Q: How does a small helical binder grip a surface of hydrophobic side chains and proline-rich loops, where any polar group it covers must give up its water? The target is the DUF551 domain-containing protein from Escherichia coli.

Target sequence: MLQSQSEQPQNAQQNIPENIPGGNSPVIPEGWINCSDRMPEDTKMLLAFSQGKIVAAYWNWVINPIDYKKYRAFTYLSGYILDDVTHWMPLPEPPL

Starting minibinder, 86 residues: MSKKIERFAFDIVLVFRLAYGAVGILGNKIVALLLNSAKEQLLEMFPDPEEGLREFREFKRIYYKKMSPGDQKAIDRIIKFLEELN

The two are predicted to dock like this:
């Protein structure tokens, strides 16, 4: 199944999308980063794309409850695990 | 108010600021979905809106005058949303 990447009509070629948009797939807005290409490097809040939804989220340190070791995972703001994230985007600086 | 709830409150305030303040940067579609995510996450954290309302009113009491005008508007919008669910 084709993964689609959202494009702004006038600027699509300037951002060189890595995927061809599919007619039946959700449209991925421009500026999104494919998790297979690059994961976040910090712990700041971000936008995650998961199963057709945009979720305010973290790429967070999470404790395994069995061995108590830390690992990285996408989470909701609550800290619960957010599964099936395929793309993410950094948050822009908030305006005043 | 617990530290977990306090952190969550700061995070939700940020999301509401972006949703109401960043339309020119993010576009209307992303902003609408972002705001919907924030509202869904509010209701997941506080299935009883009256509990959420109590927590955000306490958050406002502690932090409101220390925060920017944008943050203050976001807090007021969050509280209004929770009040309208009653």
């Amino acid at each position: 199944m084709l993964q689609s990447q959202s494009e702004q009509p006038q600027n699509a070629q300037q951002n060189i999308p890595e995927n061809i948009p599919g007619g039946n797939s959700p449209v991925i807005p421009e500026g999104w980063i494919n998790c297979s290409d690059r994961m976040p490097e910090d712990t700041k809040m971000l936008l995650a794309f998961s199963q057709g939804k945009i979720v305010a989220a973290y790429w967070n340190w999470v404790i395994n409850p069995i061995d108590y070791k830390k690992y990285r995972a996408f989470t909701y703001l609550s800290g619960y695990i957010l599964d099936d994230v395929t793309h993410w985007m950094p948050l822009p600086e908030p305006p005043l | 108010m617990s530290k977990k709830i306090e952190r969550f409150a700061f995070d939700i305030v940020l999301v509401f600021r972006l949703a109401y303040g960043a339309v020119g940067i993010l576009g209307n579609k992303i902003v609408a979905l972002l705001l919907n995510s924030a509202k869904e996450q509010l209701l997941e954290m506080f299935p009883d809106p009256e509990e959420g309302l109590r927590e955000f009113r306490e958050f406002k009491r502690i932090y409101y005058k220390k925060m920017s005008p944008g943050d203050q508007k976001a807090i007021d919008r969050i509280i209004k949303f929770l009040e309208e669910l009653n």

A: It has to match both shape and chemistry. The structures and changes in binding discussed here are all computed, not measured. Each variant is compared with the working design, meaning the best so far.

Q: Does Q41F, in the binder's second helix, weaken the interaction?

A: Yes, it is predicted to weaken it greatly. Gln41 hydrogen-bonds to the backbone of target Ala56 and Leu77 and rests against Tyr76 and Leu77. Phenylalanine cannot make those bonds, and no reliable binding arrangement emerges.

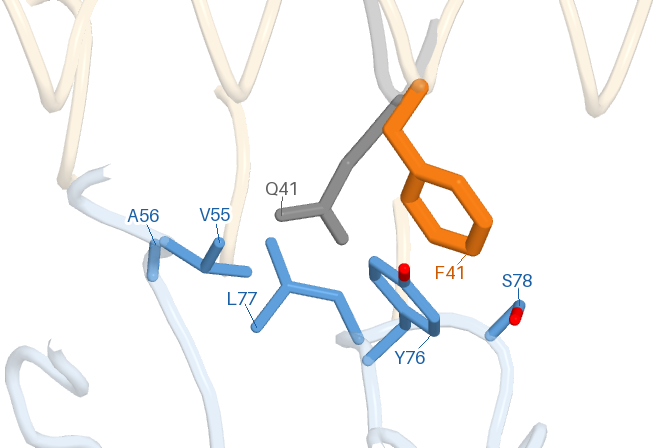
Q41F, overlaid on the earlier pose, with the old side chain gray, the new one orange and target Ala56, Tyr76 and Leu77 blue. The close-ups each come from a single predicted structure, whose polar contacts are dashed; a bond that most other predictions lack is treated as absent in the text.

Q: What is the expected affinity change for L26M, in the first helix?

A: None to speak of, so leucine stays. Either side chain lies against target Pro92, which seems to accept both hydrophobic partners.

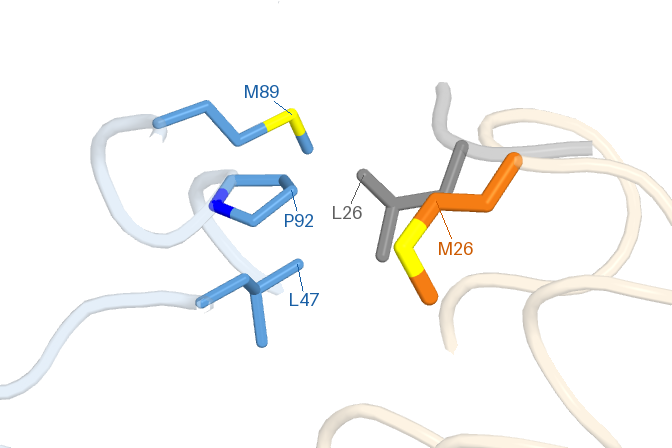
L26M with target Leu47, Met89 and Pro92.

Q: How does V15F, in the first helix, look for binding?

A: Very poor; predicted binding deteriorates sharply. Val15 sits against target Met45 and Ala56, possibly with too little room for a ring. The variant cannot be placed with confidence.

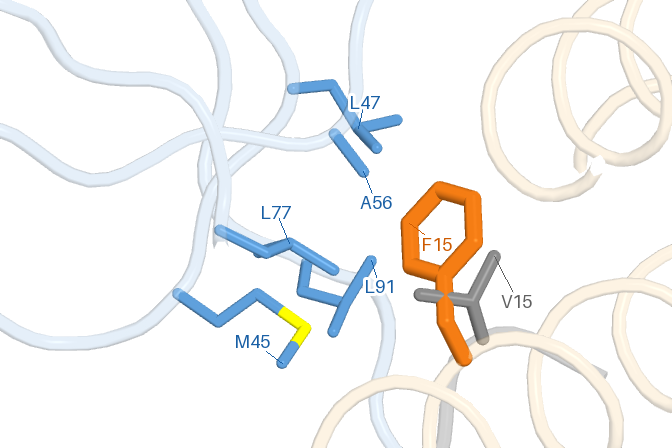
V15F with target Met45, Ala56 and Leu77.

Q: Suppose L34Y goes into the second helix. What happens to binding?

A: Modelled binding decreases. Leu34 touches target Leu47, while tyrosine also reaches Ala56 and Leu91. Putting a bulky ring and its hydroxyl among these nonpolar groups may cost more than the added contact returns.

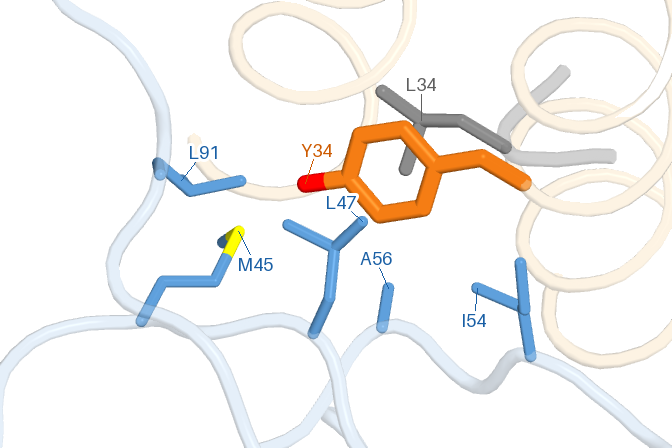
L34Y with target Leu47, Ala56 and Leu91.

Q: Any binding benefit from R17I, in the first helix?

A: None. It is a large predicted liability. Arg17 lies along target Pro94 and hydrogen-bonds to the backbone of Pro95. Isoleucine's side chain has neither the reach nor a donor, which may explain why the binder's placement becomes uncertain.

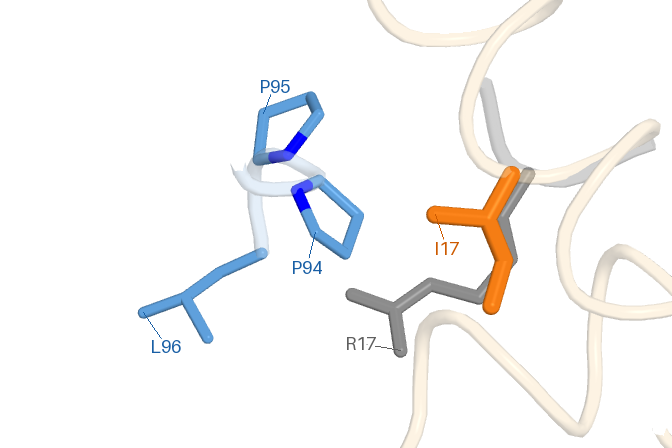
R17I, overlaid on the earlier pose, with target Pro94, Pro95 and Leu96.

Q: Describe the change in predicted affinity from S37F, in the second helix.

A: Predicted affinity falls steeply. Ser37 nestles against target Val55 and hydrogen-bonds to the backbone of Ala56. Phenylalanine lacks the hydroxyl and is probably too large so near the strand; it yields no dependable complex.

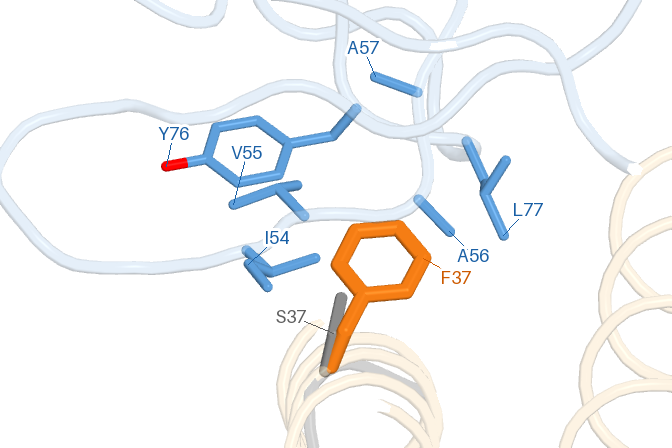
S37F, overlaid on the earlier pose, with target Ile54, Val55 and Ala56.

Q: Does Q41L weaken the interaction?

A: Yes, the predicted weakening is severe, with no trustworthy bound structure. Leucine is close to glutamine in size, so the likely loss is the amide that bonds to the backbone of target Ala56 and Leu77.

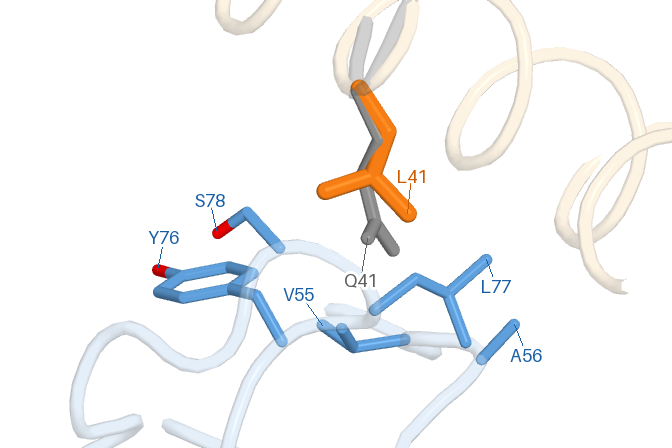
Q41L, overlaid on the earlier pose, with target Ala56, Tyr76 and Leu77.

Q: What is the expected affinity change for V15Y?

A: A large predicted decrease. Tyrosine keeps contact with target Ala56 but trades Met45 for Leu77, while binder Asp11 loses its packing against target Tyr58 and Leu77. Together with V15F, this suggests that aromatic rings crowd the position.

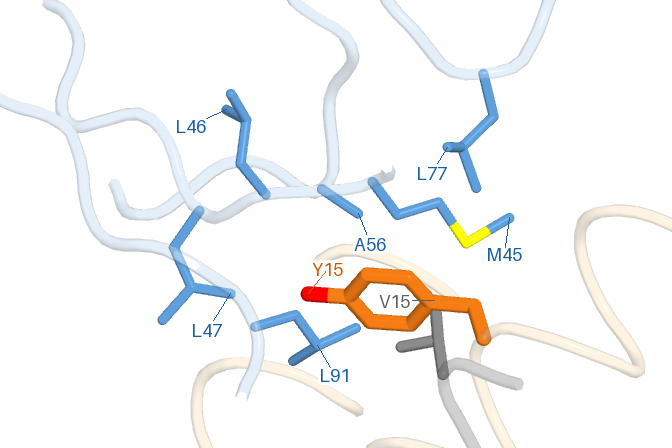
V15Y with target Met45, Ala56 and Leu77.

Q: How does S37W look for binding?

A: Poor; computed binding deteriorates greatly. The model finds no convincing fit once tryptophan replaces the serine beside target Val55 and Ala56. As with phenylalanine, bulk and a lost hydrogen bond are plausible causes.

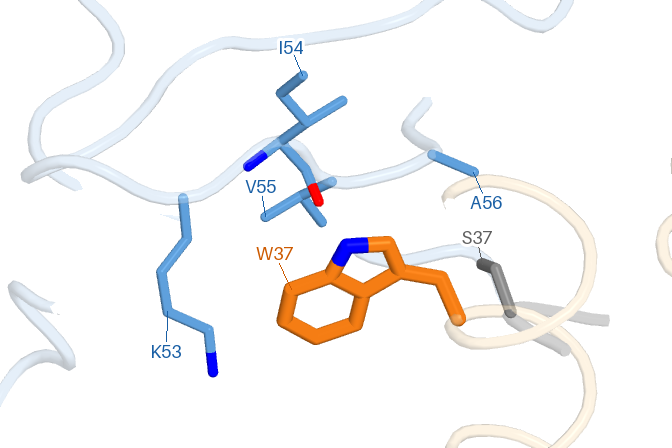
S37W with target Ile54, Val55 and Ala56.

Q: What happens to binding with L18V, in the first helix?

A: Predicted binding increases, and Val18 enters the working design. Valine keeps leucine's contacts with target Leu91 and Pro94 and adds Pro92. Binder Leu14 now reaches target Leu91, binder Ile30 meets target Ile54, and binder Ser37 moves its hydrogen bond from the backbone of target Ala56 to that of Ile54. The shorter side chain may let the helices settle more snugly.

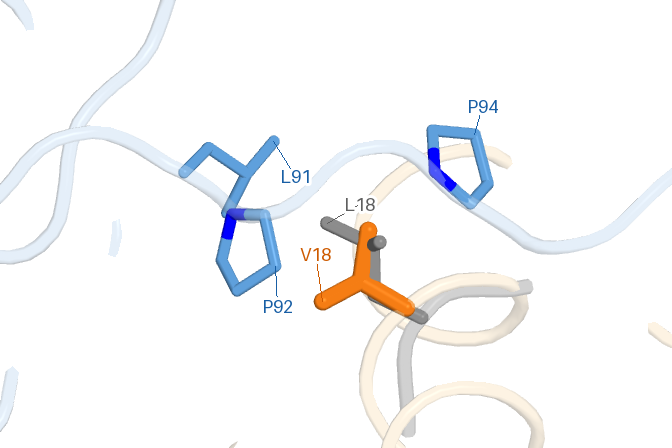
L18V with target Leu91, Pro92 and Pro94.

Q: Any binding benefit from I30N, in the second helix?

A: Yes, a predicted benefit, so Asn30 joins Val18 in the working design. Isoleucine touches target Pro29 and Ile54, whereas asparagine keeps only Ile54. Binder Ala22 and Ser37 gain packing against target Pro92 and Val55, respectively, while binder Ile12 leaves target Leu77 and binder Leu26 leaves Pro92. These exchanges do not clearly explain the gain.

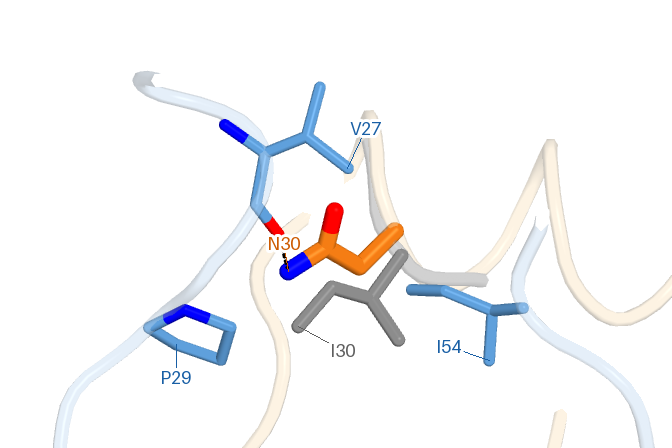
I30N, with the old binder overlaid on the new pose, beside target Val27, Pro29 and Ile54.

Q: Describe the change in predicted affinity from E40Q, in the second helix.

A: Predicted affinity holds steady, and Glu40 stays. Glutamate forms a salt bridge with target Lys53, while glutamine makes no lasting contact. The charge pair apparently adds little, perhaps because water competes for it.

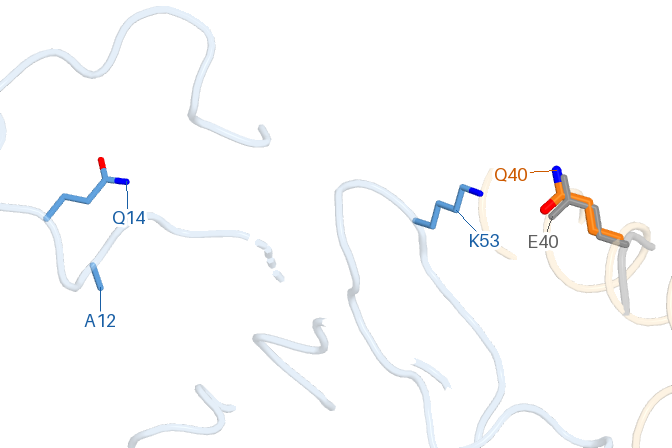
E40Q with target Ala12, Gln14 and Lys53.

Q: Does K4S, early in the first helix, weaken the interaction?

A: No, the modelled interaction is essentially unaffected. Lys4 only grazes target Ser78 and serine has no regular partner, so there seems little to lose. The working design keeps lysine.

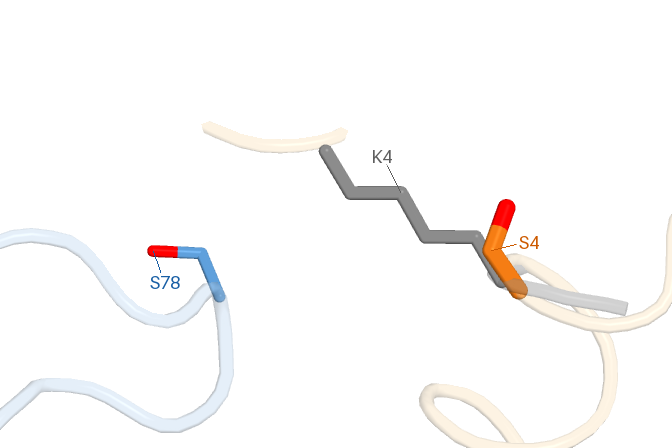
K4S with target Ser78.

Q: What is the expected affinity change for Q41F, now alongside Val18 and Asn30?

A: Again a large predicted decrease. The ring lies against target Leu77 and Ser78, without glutamine's backbone hydrogen bonds or its contact with Tyr76. Binder Phe8 and Asp11 also lose touch with target Leu77, as does binder Met45 with target Ser78. Hydrophobic packing appears to be no substitute for the amide.

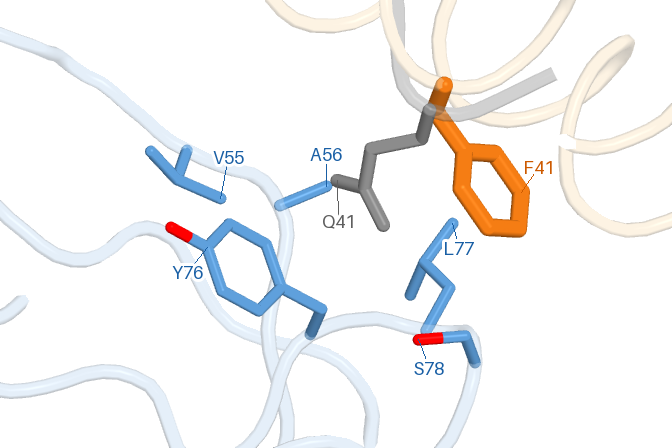
Q41F with target Ala56, Tyr76, Leu77 and Ser78.

Q: How does D11E, in the first helix, look for binding?

A: Unremarkable, with predicted binding about the same, so Asp11 remains. Both acids contact target Met45, Tyr58 and Leu77 and hydrogen-bond to Tyr58. The extra length seems tolerated, although binder Met45 parts from target Ser78.

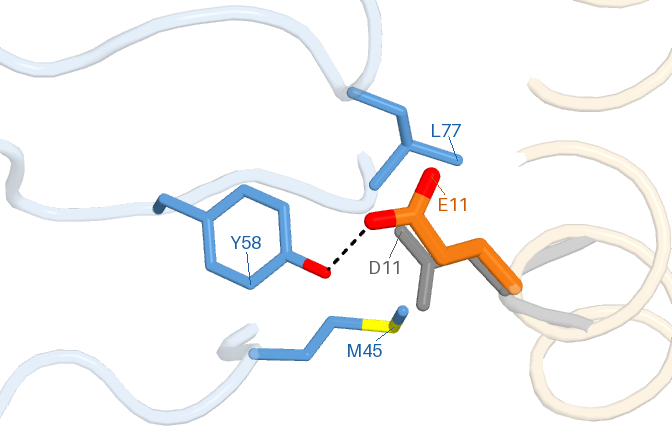
D11E with target Met45, Tyr58 and Leu77.

Q: Suppose the substitution is V18W. What happens to binding?

A: Predicted binding decreases sharply. Tryptophan still touches target Leu91, Pro92 and Pro94, but binder Leu14 loses target Pro94, binder Ala22 loses target Pro92, and binder Arg17 loses its bond to the backbone of target Pro95. The large ring probably pushes its neighbours off this loop.

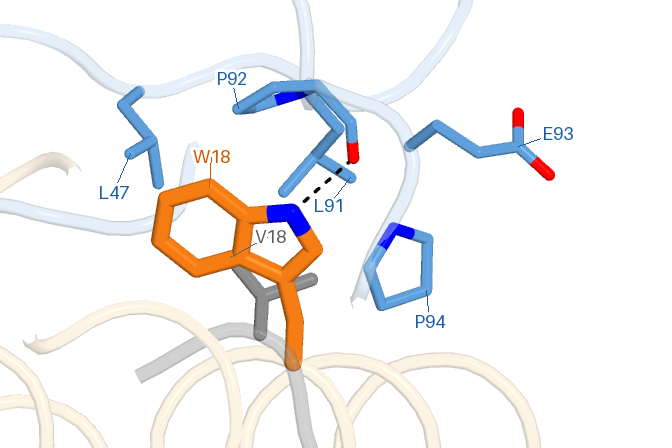
V18W with target Leu91, Pro92 and Pro94.

Q: Any binding benefit from E44M, in the second helix?

A: No predicted benefit, and no harm. Glu44 has no persistent target contact. Methionine reaches target Tyr76, apparently to little effect, and the substitution is not carried forward.

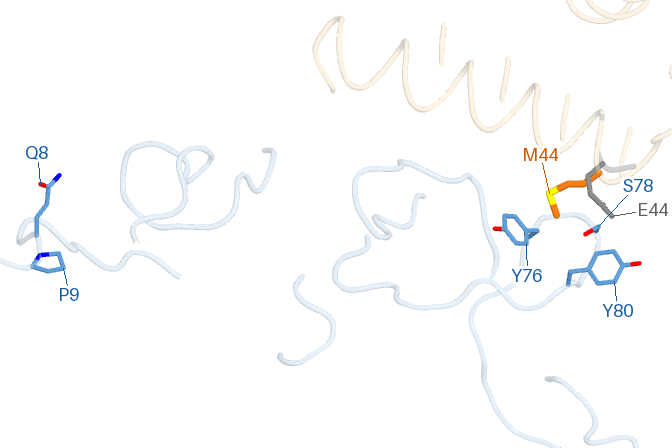
E44M with target Tyr76, Ser78 and Tyr80.

Q: Which design ranks highest overall?

A: The one carrying L18V and I30N. Its predicted binding is far better than the starting design's, and its interface is modelled with confidence.

Its sequence: MSKKIERFAFDIVLVFRVAYGAVGILGNKNVALLLNSAKEQLLEMFPDPEEGLREFREFKRIYYKKMSPGDQKAIDRIIKFLEELN

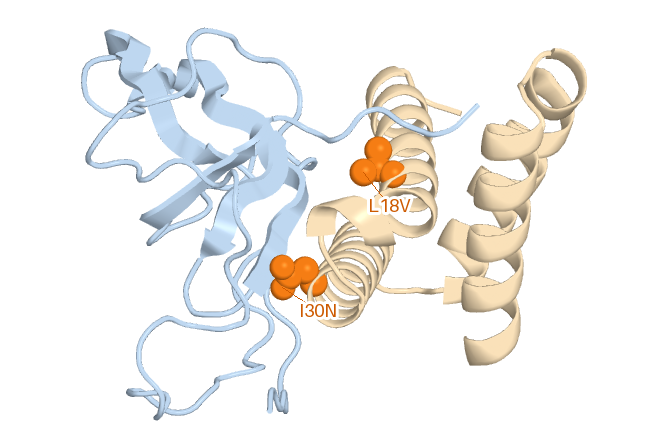
The whole final complex, with the target pale blue, the binder pale orange and the side chains from L18V and I30N as orange spheres.

Q: What does this target want from a binder?

A: The predictions favor compact hydrophobic packing combined with hydrogen bonds to the target's backbone. Binder Gln41 offers an amide to target Ala56 and Leu77, binder Ser37 a small hydroxyl to target Ile54, and binder Arg17 a long donor to target Pro95. Valine suits binder position 15, against target Met45 and Ala56, and position 18, against target Leu91, Pro92 and Pro94. Near target Ile54, asparagine is preferred to isoleucine at binder position 30, and leucine to tyrosine at 34.

Binder positions 4, 11, 26, 40 and 44 tolerate the one substitution seen at each. The predictions argue against aromatic rings at 15, 18, 34 and 37, and against trading the hydrogen-bonding side chains at 17, 37 and 41 for hydrophobic ones.